Student: The target is the putative glyoxalase superfamily protein PhnB: MNLPNGYQQVMPYLIVPRAAAFMAFVQTVFGATERMKVMRDESLIMHAELQIGGSVIMLADATEEYQQQNAGLFICVENCDETYKIAMDNGAECVMEPVNQDYGRSAGIIDPFGNTWWVTSDVK

The starting nanobody is: QVQLVETGGGLVQPGGSLRLSCTASGFTVSDYMMHWVRQAPGKGLEWLSGIRGSDGNAFYADSVKGRFTISRDNAKNTLYLQMNSLQPDDTAVYFCAKDYGDDHIFPFAYWGQGTQVTVSS

The predicted pose of the binder on its target:
């Protein structure tokens, strides 16, 4: 591949409904920034990229030919409880309330677009 | 073999204009969505504009909307980017890129070698 511009060897590629709204959710909840956005038309996204820290997530709007493809994602954050609350305030559904685990303080949510996020931070 | 060759870059003063050209061989530009992207020094790729092969409709990033115009000449198999009101922040290597098709969702298939645009007083 001739495009090594801040990409990792493996990057999630999500096909979601309402991709613009999904981008806004990830920006608000996880502090993502838009890396790239290529439009298919006036409203639908052909290809977009979000930067979260050192990682890139790719995404596109679902179409008849490229139907919805969701993921389970594990994300490390500064404060699990704060991120969980922001996610719930932005339409996420609870899978697991914040709880201490041997690998950190962890919660699980499903975003309004069908993806599961396992949110983890240091215990306090 | 697919090839894309960008030309028309150079040094220009702030507020100036340039027209970039991208000559394609090995495929017909009107069969694909074609794009302009740029890379400023030390930065990632920034998508600027695309033109849909099937209907010629053009789309732009907010950062260049109103200043840049993508177009094509199908007889010459050539893509253009007219850049007006250039500012120092527009300094970058500019690439044209071929998509896999109008309905594809994957990253760009082929790139040119790029042409340098420098906006400096």
């Amino acid at each position: 591949m001739n495009l090594p511009n801040g990409y990792q060897q493996v990057m999630p590629y999500l096909i979601v409904p309402r991709a613009a709204a999904f981008m806004a959710f990830v920006q608000t909840v996880f502090g993502a920034t838009e890396r790239m956005k290529v439009m298919r038309d006036e409203s639908l996204i052909m290809h977009a990229e979000l930067q979260i820290g050192g990682s890139v997530i790719m995404l596109a709007d679902a179409t008849e030919e490229y139907q919805q493809q969701n993921a389970g994602l594990f994300i490390c954050v500064e404060n699990c409880d704060e991120t969980y609350k922001i996610a719930m305030d932005n339409g996420a559904e609870c899978v697991m309330e914040p709880v201490n685990q041997d690998y950190g303080r962890s919660a699980g949510i499903i975003d309004p677009f069908g993806n599961t996020w396992w949110v983890t931070s240091d215990v306090k | 073999q697919v090839q894309l060759v960008e030309t028309g870059g150079g040094l220009v003063q702030p507020g100036g204009s340039l027209r970039l050209s991208c000559t394609a061989s090995g495929f017909t530009v009107s069969d694909y969505m074609m794009h302009w992207v740029r890379q400023a020094p030390g930065k990632g790729l920034e998508w600027l504009s695309g033109i849909r092969g099937s209907d010629g409709n053009a789309f732009y990033a907010d950062s260049v909307k109103g200043r840049f115009t993508i177009s094509r000449d199908n007889a010459k198999n050539t893509l253009y980017l007219q850049m007006n009101s250039l500012q120092p922040d527009d300094t970058a290597v500019y690439f044209c890129a071929k998509d896999y098709g109008d309905d594809h969702i994957f990253p760009f298939a082929y790139w040119g070698q790029g042409t340098q645009v420098t906006v400096s007083s």

Tutor: All the structures and binding effects we discuss come from computation rather than measurement.

Student: Do I105T and F108N together make the nanobody a weaker binder?

Tutor: Yes, it is predicted to be far weaker. Both residues sit in the binder's CDR3 loop. I105 packs against target Y13, I15, A60 and Y66 and makes a backbone hydrogen bond to Y13, while F108 rests on target M36 and V38. The variant has no reliable pose. Smaller polar side chains probably suit these greasy patches poorly, though this step cannot separate the two mutations.

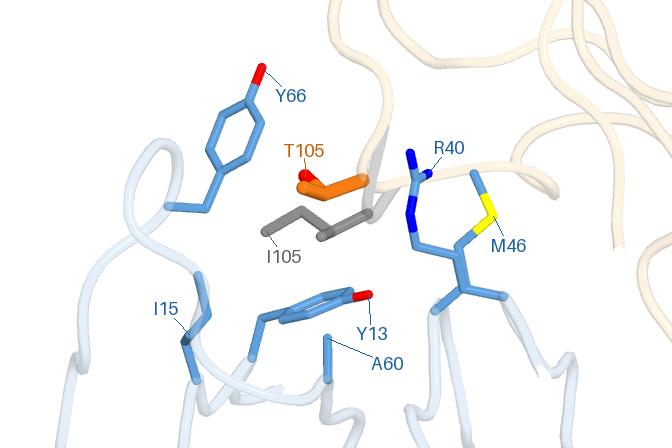
I105T, with the old side chain gray, the new one orange, and target residues including Y13, I15, A60 and Y66 blue. Throughout, dashed lines are the polar contacts of just the one model drawn; some don't hold up in repeat predictions, and the text doesn't count them.

Student: Is H104F, also in CDR3, worth pursuing?

Tutor: Not for binding, which is predicted to stay about the same. Histidine only grazes target R40, M46 and Y66. In a different pose, phenylalanine lies against target V38, M46 and H47, with a backbone hydrogen bond to Y13. These contacts bring no net gain, so the starting design remains our baseline.

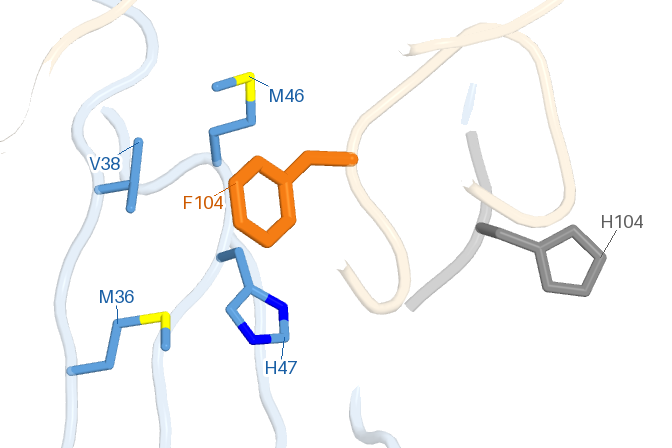
H104F near target M36, V38, M46 and H47, with the old binder laid onto the new pose.

Student: What would you expect from P107A?

Tutor: Expect weaker binding. This CDR3 proline sits against target H47, and with alanine the binder cannot be placed with confidence. Proline both restrains the backbone and offers a ring for packing, and either could matter.

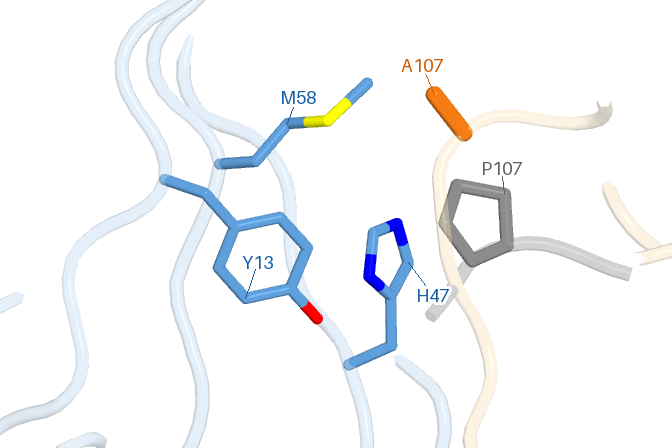
P107A with target Y13, H47 and M58.

Student: If I leave H104Y off the panel, do I miss a better binder?

Tutor: No, predicted binding declines. Histidine's light contacts with target R40, M46 and Y66 give way to an uncertain pose. Since phenylalanine is tolerated, tyrosine's extra hydroxyl may be hard to accommodate.

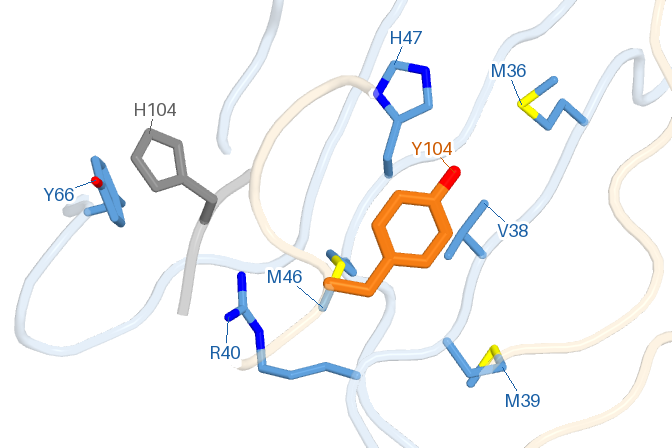
H104Y laid onto the earlier pose, among target residues including R40, M46, H47 and Y66.

Student: Characterise the effect of P107G on binding.

Tutor: Unfavourable: modelled binding suffers. Glycine removes the ring that meets target H47, and no dependable pose emerges. As with alanine, lost packing or a looser loop could be responsible.

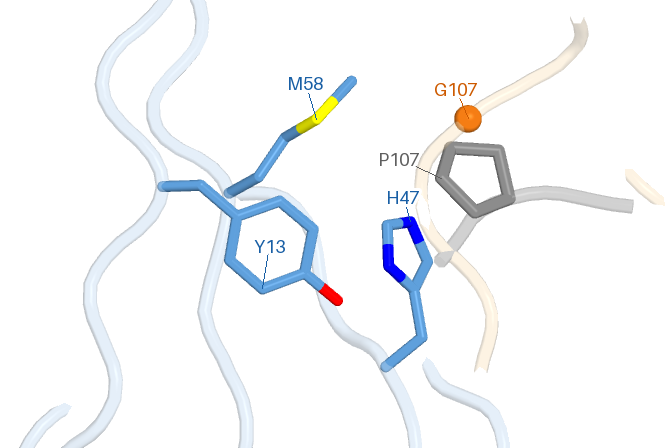
P107G beside target Y13, H47 and M58.

Student: Does combining R52K with D103E weaken binding?

Tutor: Yes, the prediction is weaker. In the baseline, R52 in CDR2 hydrogen-bonds to the backbone of target R40. D103 in CDR3 bonds to R40 through its own backbone, but puts a negative charge near target E65. Both mutations preserve charge, yet the pose becomes uncertain, suggesting that shape matters at one or both sites.

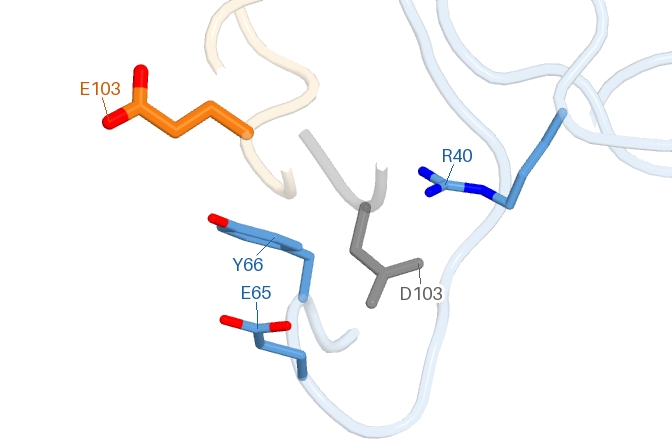
D103E laid onto the earlier pose, with target R40, E65 and Y66.

Student: Is Y100G worth pursuing?

Tutor: No, it is predicted to bind worse. This CDR3 tyrosine has no consistent contact with the target, so contacts don't explain why the glycine variant lacks a convincing pose.

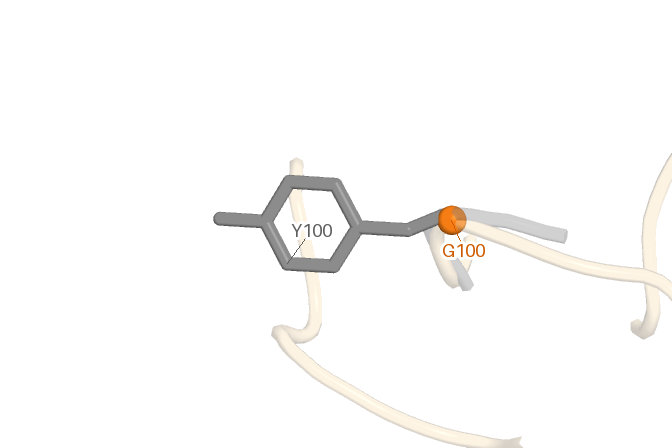
Y100G laid onto the earlier pose, with no target residue close enough to draw.

Student: What should I expect from D103G?

Tutor: Expect stronger binding. Glycine keeps the backbone hydrogen bond to target R40 and removes the negative charge beside target E65, probably relieving repulsion. Binder I105 also gains a backbone hydrogen bond to target H47, while giving up its packing against I15. This becomes the baseline.

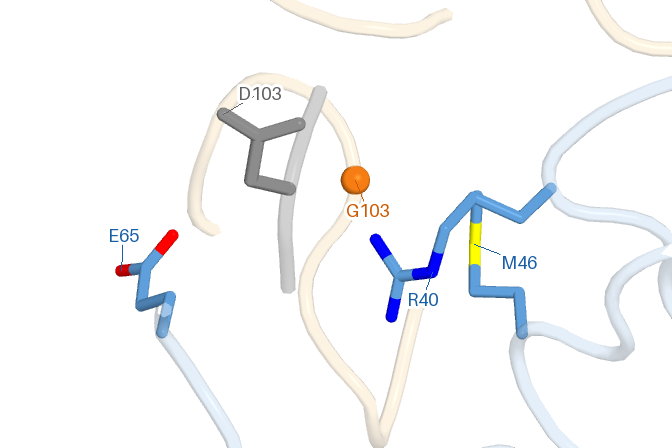
D103G with target R40, M46 and E65.

Student: Would skipping G103I mean missing a better binder?

Tutor: No, computed binding declines. Isoleucine trades the backbone bond to target R40 for packing against target Y13 and Y66. The pose shifts, and binder I105 loses its packing on Y13 and its backbone bonds to target Y13 and H47. The newcomer seems to compete with I105 for the same surface.

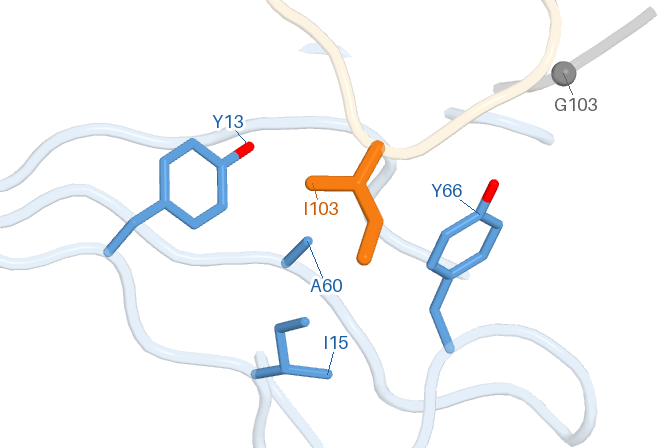
G103I near target Y13, I15, A60 and Y66, with the old binder laid onto the new pose.

Student: How would you characterise M33Y, in CDR1?

Tutor: Favourable: predicted binding improves. Methionine lies against target M46. Tyrosine preserves that contact and adds a hydrogen bond to the backbone of target M39, so a ring tipped with a hydroxyl appears to suit this spot. M33Y joins D103G in the baseline.

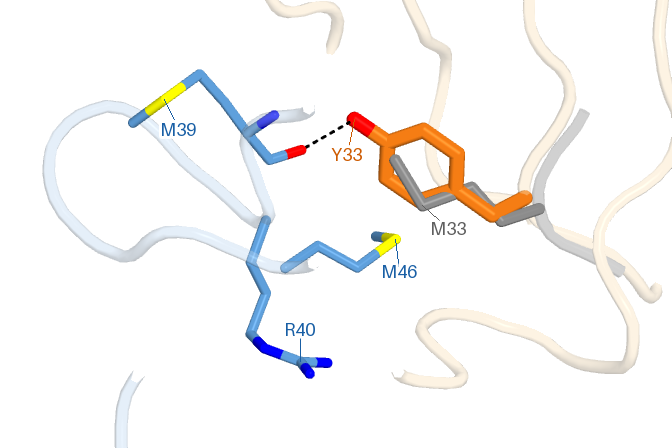
M33Y with target M39, R40 and M46.

Student: Does P107T make this baseline a weaker binder?

Tutor: Yes, far weaker in the prediction. Threonine finds no lasting contact to replace proline's with target H47. The pose moves, and binder I105 loses its backbone bond to H47 and its packing against target A60 and Y66. Proline may therefore help position its neighbours.

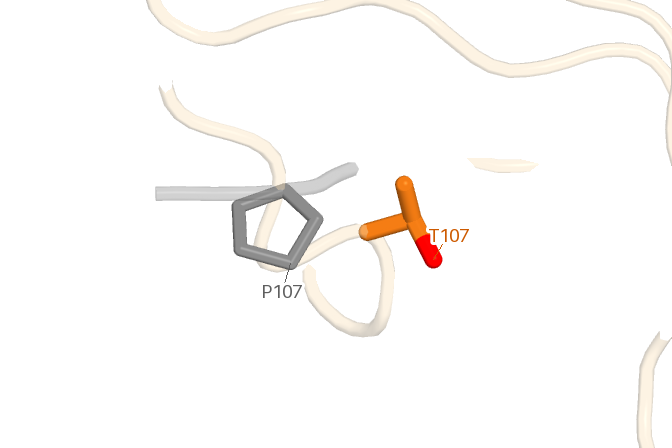
P107T with the old binder laid onto the new pose and no target residue near enough to draw.

Student: Is R52K worth pursuing by itself?

Tutor: No, it is predicted to bind much worse. The hydrogen bond to the backbone of target R40 disappears, and lysine makes no stable contact. New packing between binder L45 and target M36 does not compensate. Arginine's reach and flat, hydrogen-bonding guanidinium group probably matter more than charge alone.

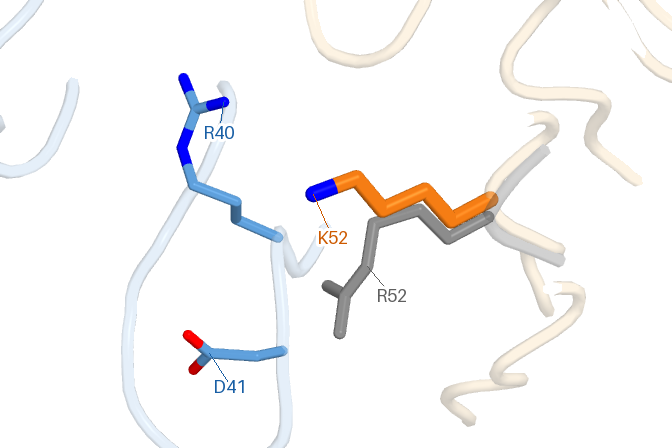
R52K with target R40 and D41.

Student: What would you expect with P107N?

Tutor: Expect much weaker binding. Asparagine loses the packing against target H47, and binder I105 loses its backbone bonds to target Y13 and H47 and its contact with A60. Binder H35 and L45 pick up target M46 and M36 respectively, but apparently cannot make up for the disturbed loop.

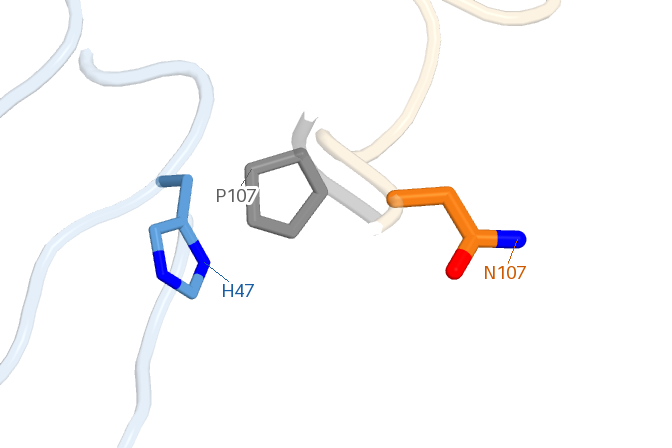
P107N beside target H47.

Student: If I leave out the pair D99S and Y100N, do I miss a better binder?

Tutor: Yes, it is predicted to bind better, and both mutations enter the baseline. Position 99 in CDR3 only brushes target M46 before and after, and position 100 has no steady partner either way. The gains lie elsewhere: binder H35 and P107 now pack against M46, and binder F106 against target Y13. The loop may settle more snugly, but neither mutation can be credited alone.

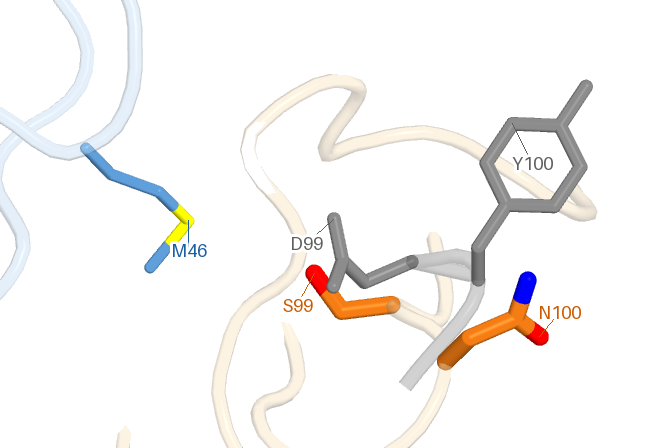
D99S and Y100N with target M46.

Student: Characterise G103D together with H104G.

Tutor: Strongly unfavourable for predicted binding. Aspartate puts negative charge back beside target E65, and the backbone bond to target R40 is lost. At 104, histidine skims target M46 and Y66, while glycine skims only M46. Repulsion is a plausible cause, though H104G may contribute too.

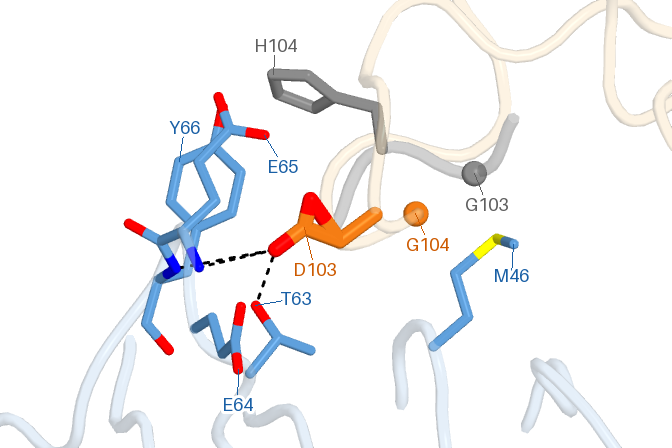
G103D and H104G near target M46, T63, E64, E65 and Y66, with the old binder laid onto the new pose.

Student: Do F59M and H104F together weaken binding?

Tutor: Yes, the predicted loss is large. F59 in CDR2 covers target R40, D41 and E42, whereas methionine meets M39 and D41. Position 104 goes from glancing contacts to packing against target Y13, I15 and Y66. Meanwhile, binder Y33 and R52 lose their hydrogen bonds to the target backbone, which may be the real cost. H104F is neutral in the starting design, but that doesn't clear it in this one.

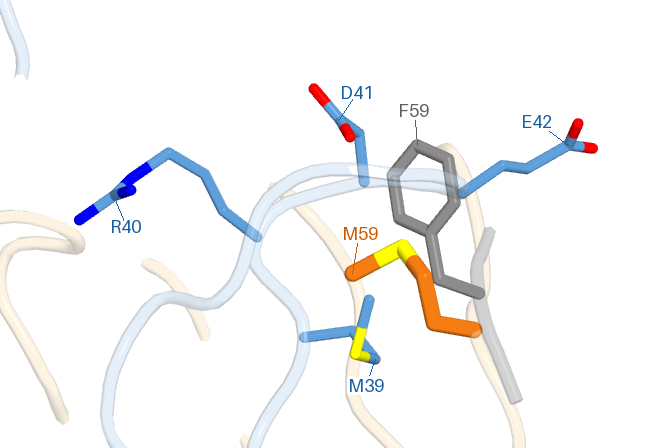
F59M with target M39, R40, D41 and E42.

Student: Is G103A worth pursuing?

Tutor: No, modelled binding is far worse. Alanine keeps the backbone bond to target R40, but binder H35 loses its packing against target M46, and binder I105 its backbone bond to target H47. Since even an uncharged methyl group hurts, glycine's small size or backbone freedom probably matters as well as its lack of charge.

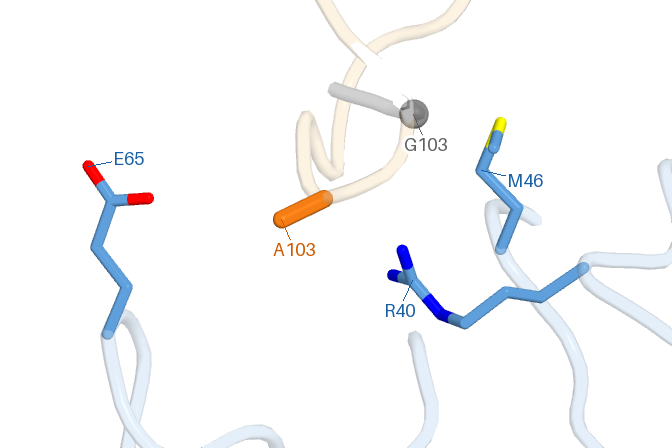
G103A with target R40, M46 and E65.

Student: What would you expect from S99F?

Tutor: Expect far weaker binding. Serine scarcely reaches target M46, while phenylalanine presses against target V38 in a shifted pose. Binder H104 gains a hydrogen bond to target R40 and packing against Y66, but binder D102 approaches the like-charged target E65. Binder Y33, R52 and I105 lose their hydrogen bonds to target M39, R40 and Y13 respectively. The bulky ring seems to push the interface out of register.

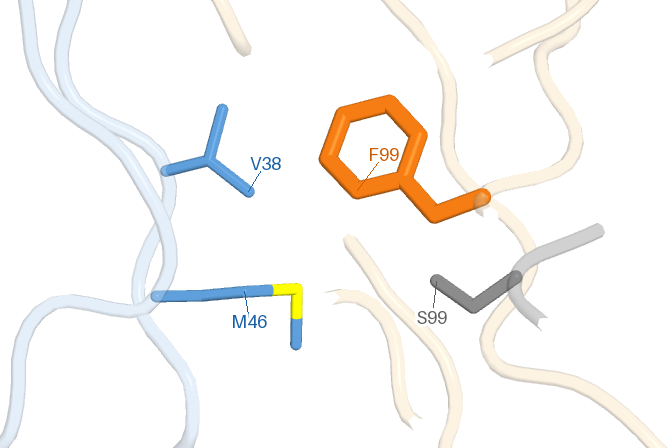
S99F with target V38 and M46.

Student: Which design comes out best overall?

Tutor: The one carrying M33Y, D99S, Y100N and D103G. It is predicted to bind far better than the start, with a confidently modelled interface. Its sequence is: QVQLVETGGGLVQPGGSLRLSCTASGFTVSDYYMHWVRQAPGKGLEWLSGIRGSDGNAFYADSVKGRFTISRDNAKNTLYLQMNSLQPDDTAVYFCAKSNGDGHIFPFAYWGQGTQVTVSS

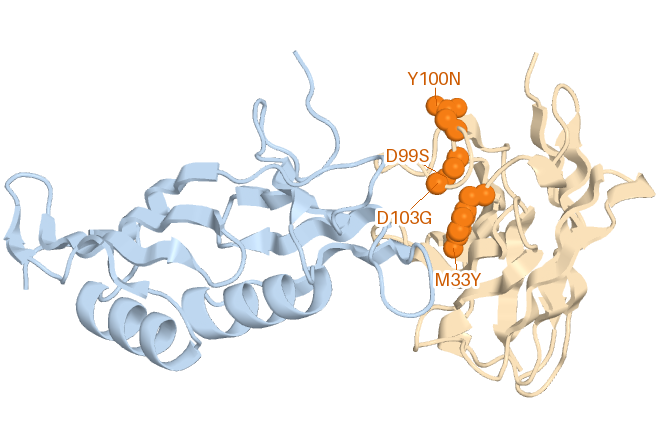
The whole final complex, with the target pale blue, the binder pale orange and side chains that differ from the start as orange spheres.

Student: So what does this target want from a binder?

Tutor: The predictions favour nonpolar packing across the target's strands, held in register by hydrogen bonds involving backbone atoms. In CDR3, that means hydrophobic I105 against target Y13, A60 and Y66, with its backbone bonded to Y13 and H47. Beside it, aromatic F106 meets target Y13, P107 meets target V38, M46 and H47, and F108 meets target M36 and V38. Glycine is the best residue tried at 103, where the backbone bonds to target R40, and serine and asparagine are favoured as a pair at 99 and 100.

Elsewhere on the binder, tyrosine at 33 and arginine at 52 bond to the backbone of target M39 and R40. H35 rests on target M46, framework W47 on target V38 and M39, and F59 on the target loop from R40 to E42.

The predictions argue against replacing the binder's P107, using lysine at 52, making 105 and 108 polar together, or putting a bulky ring at 99. They also disfavour acidic residues near target E65, and even a small side chain at binder position 103. Extra packing is not expected to help when it costs the hydrogen bonds that align the interface.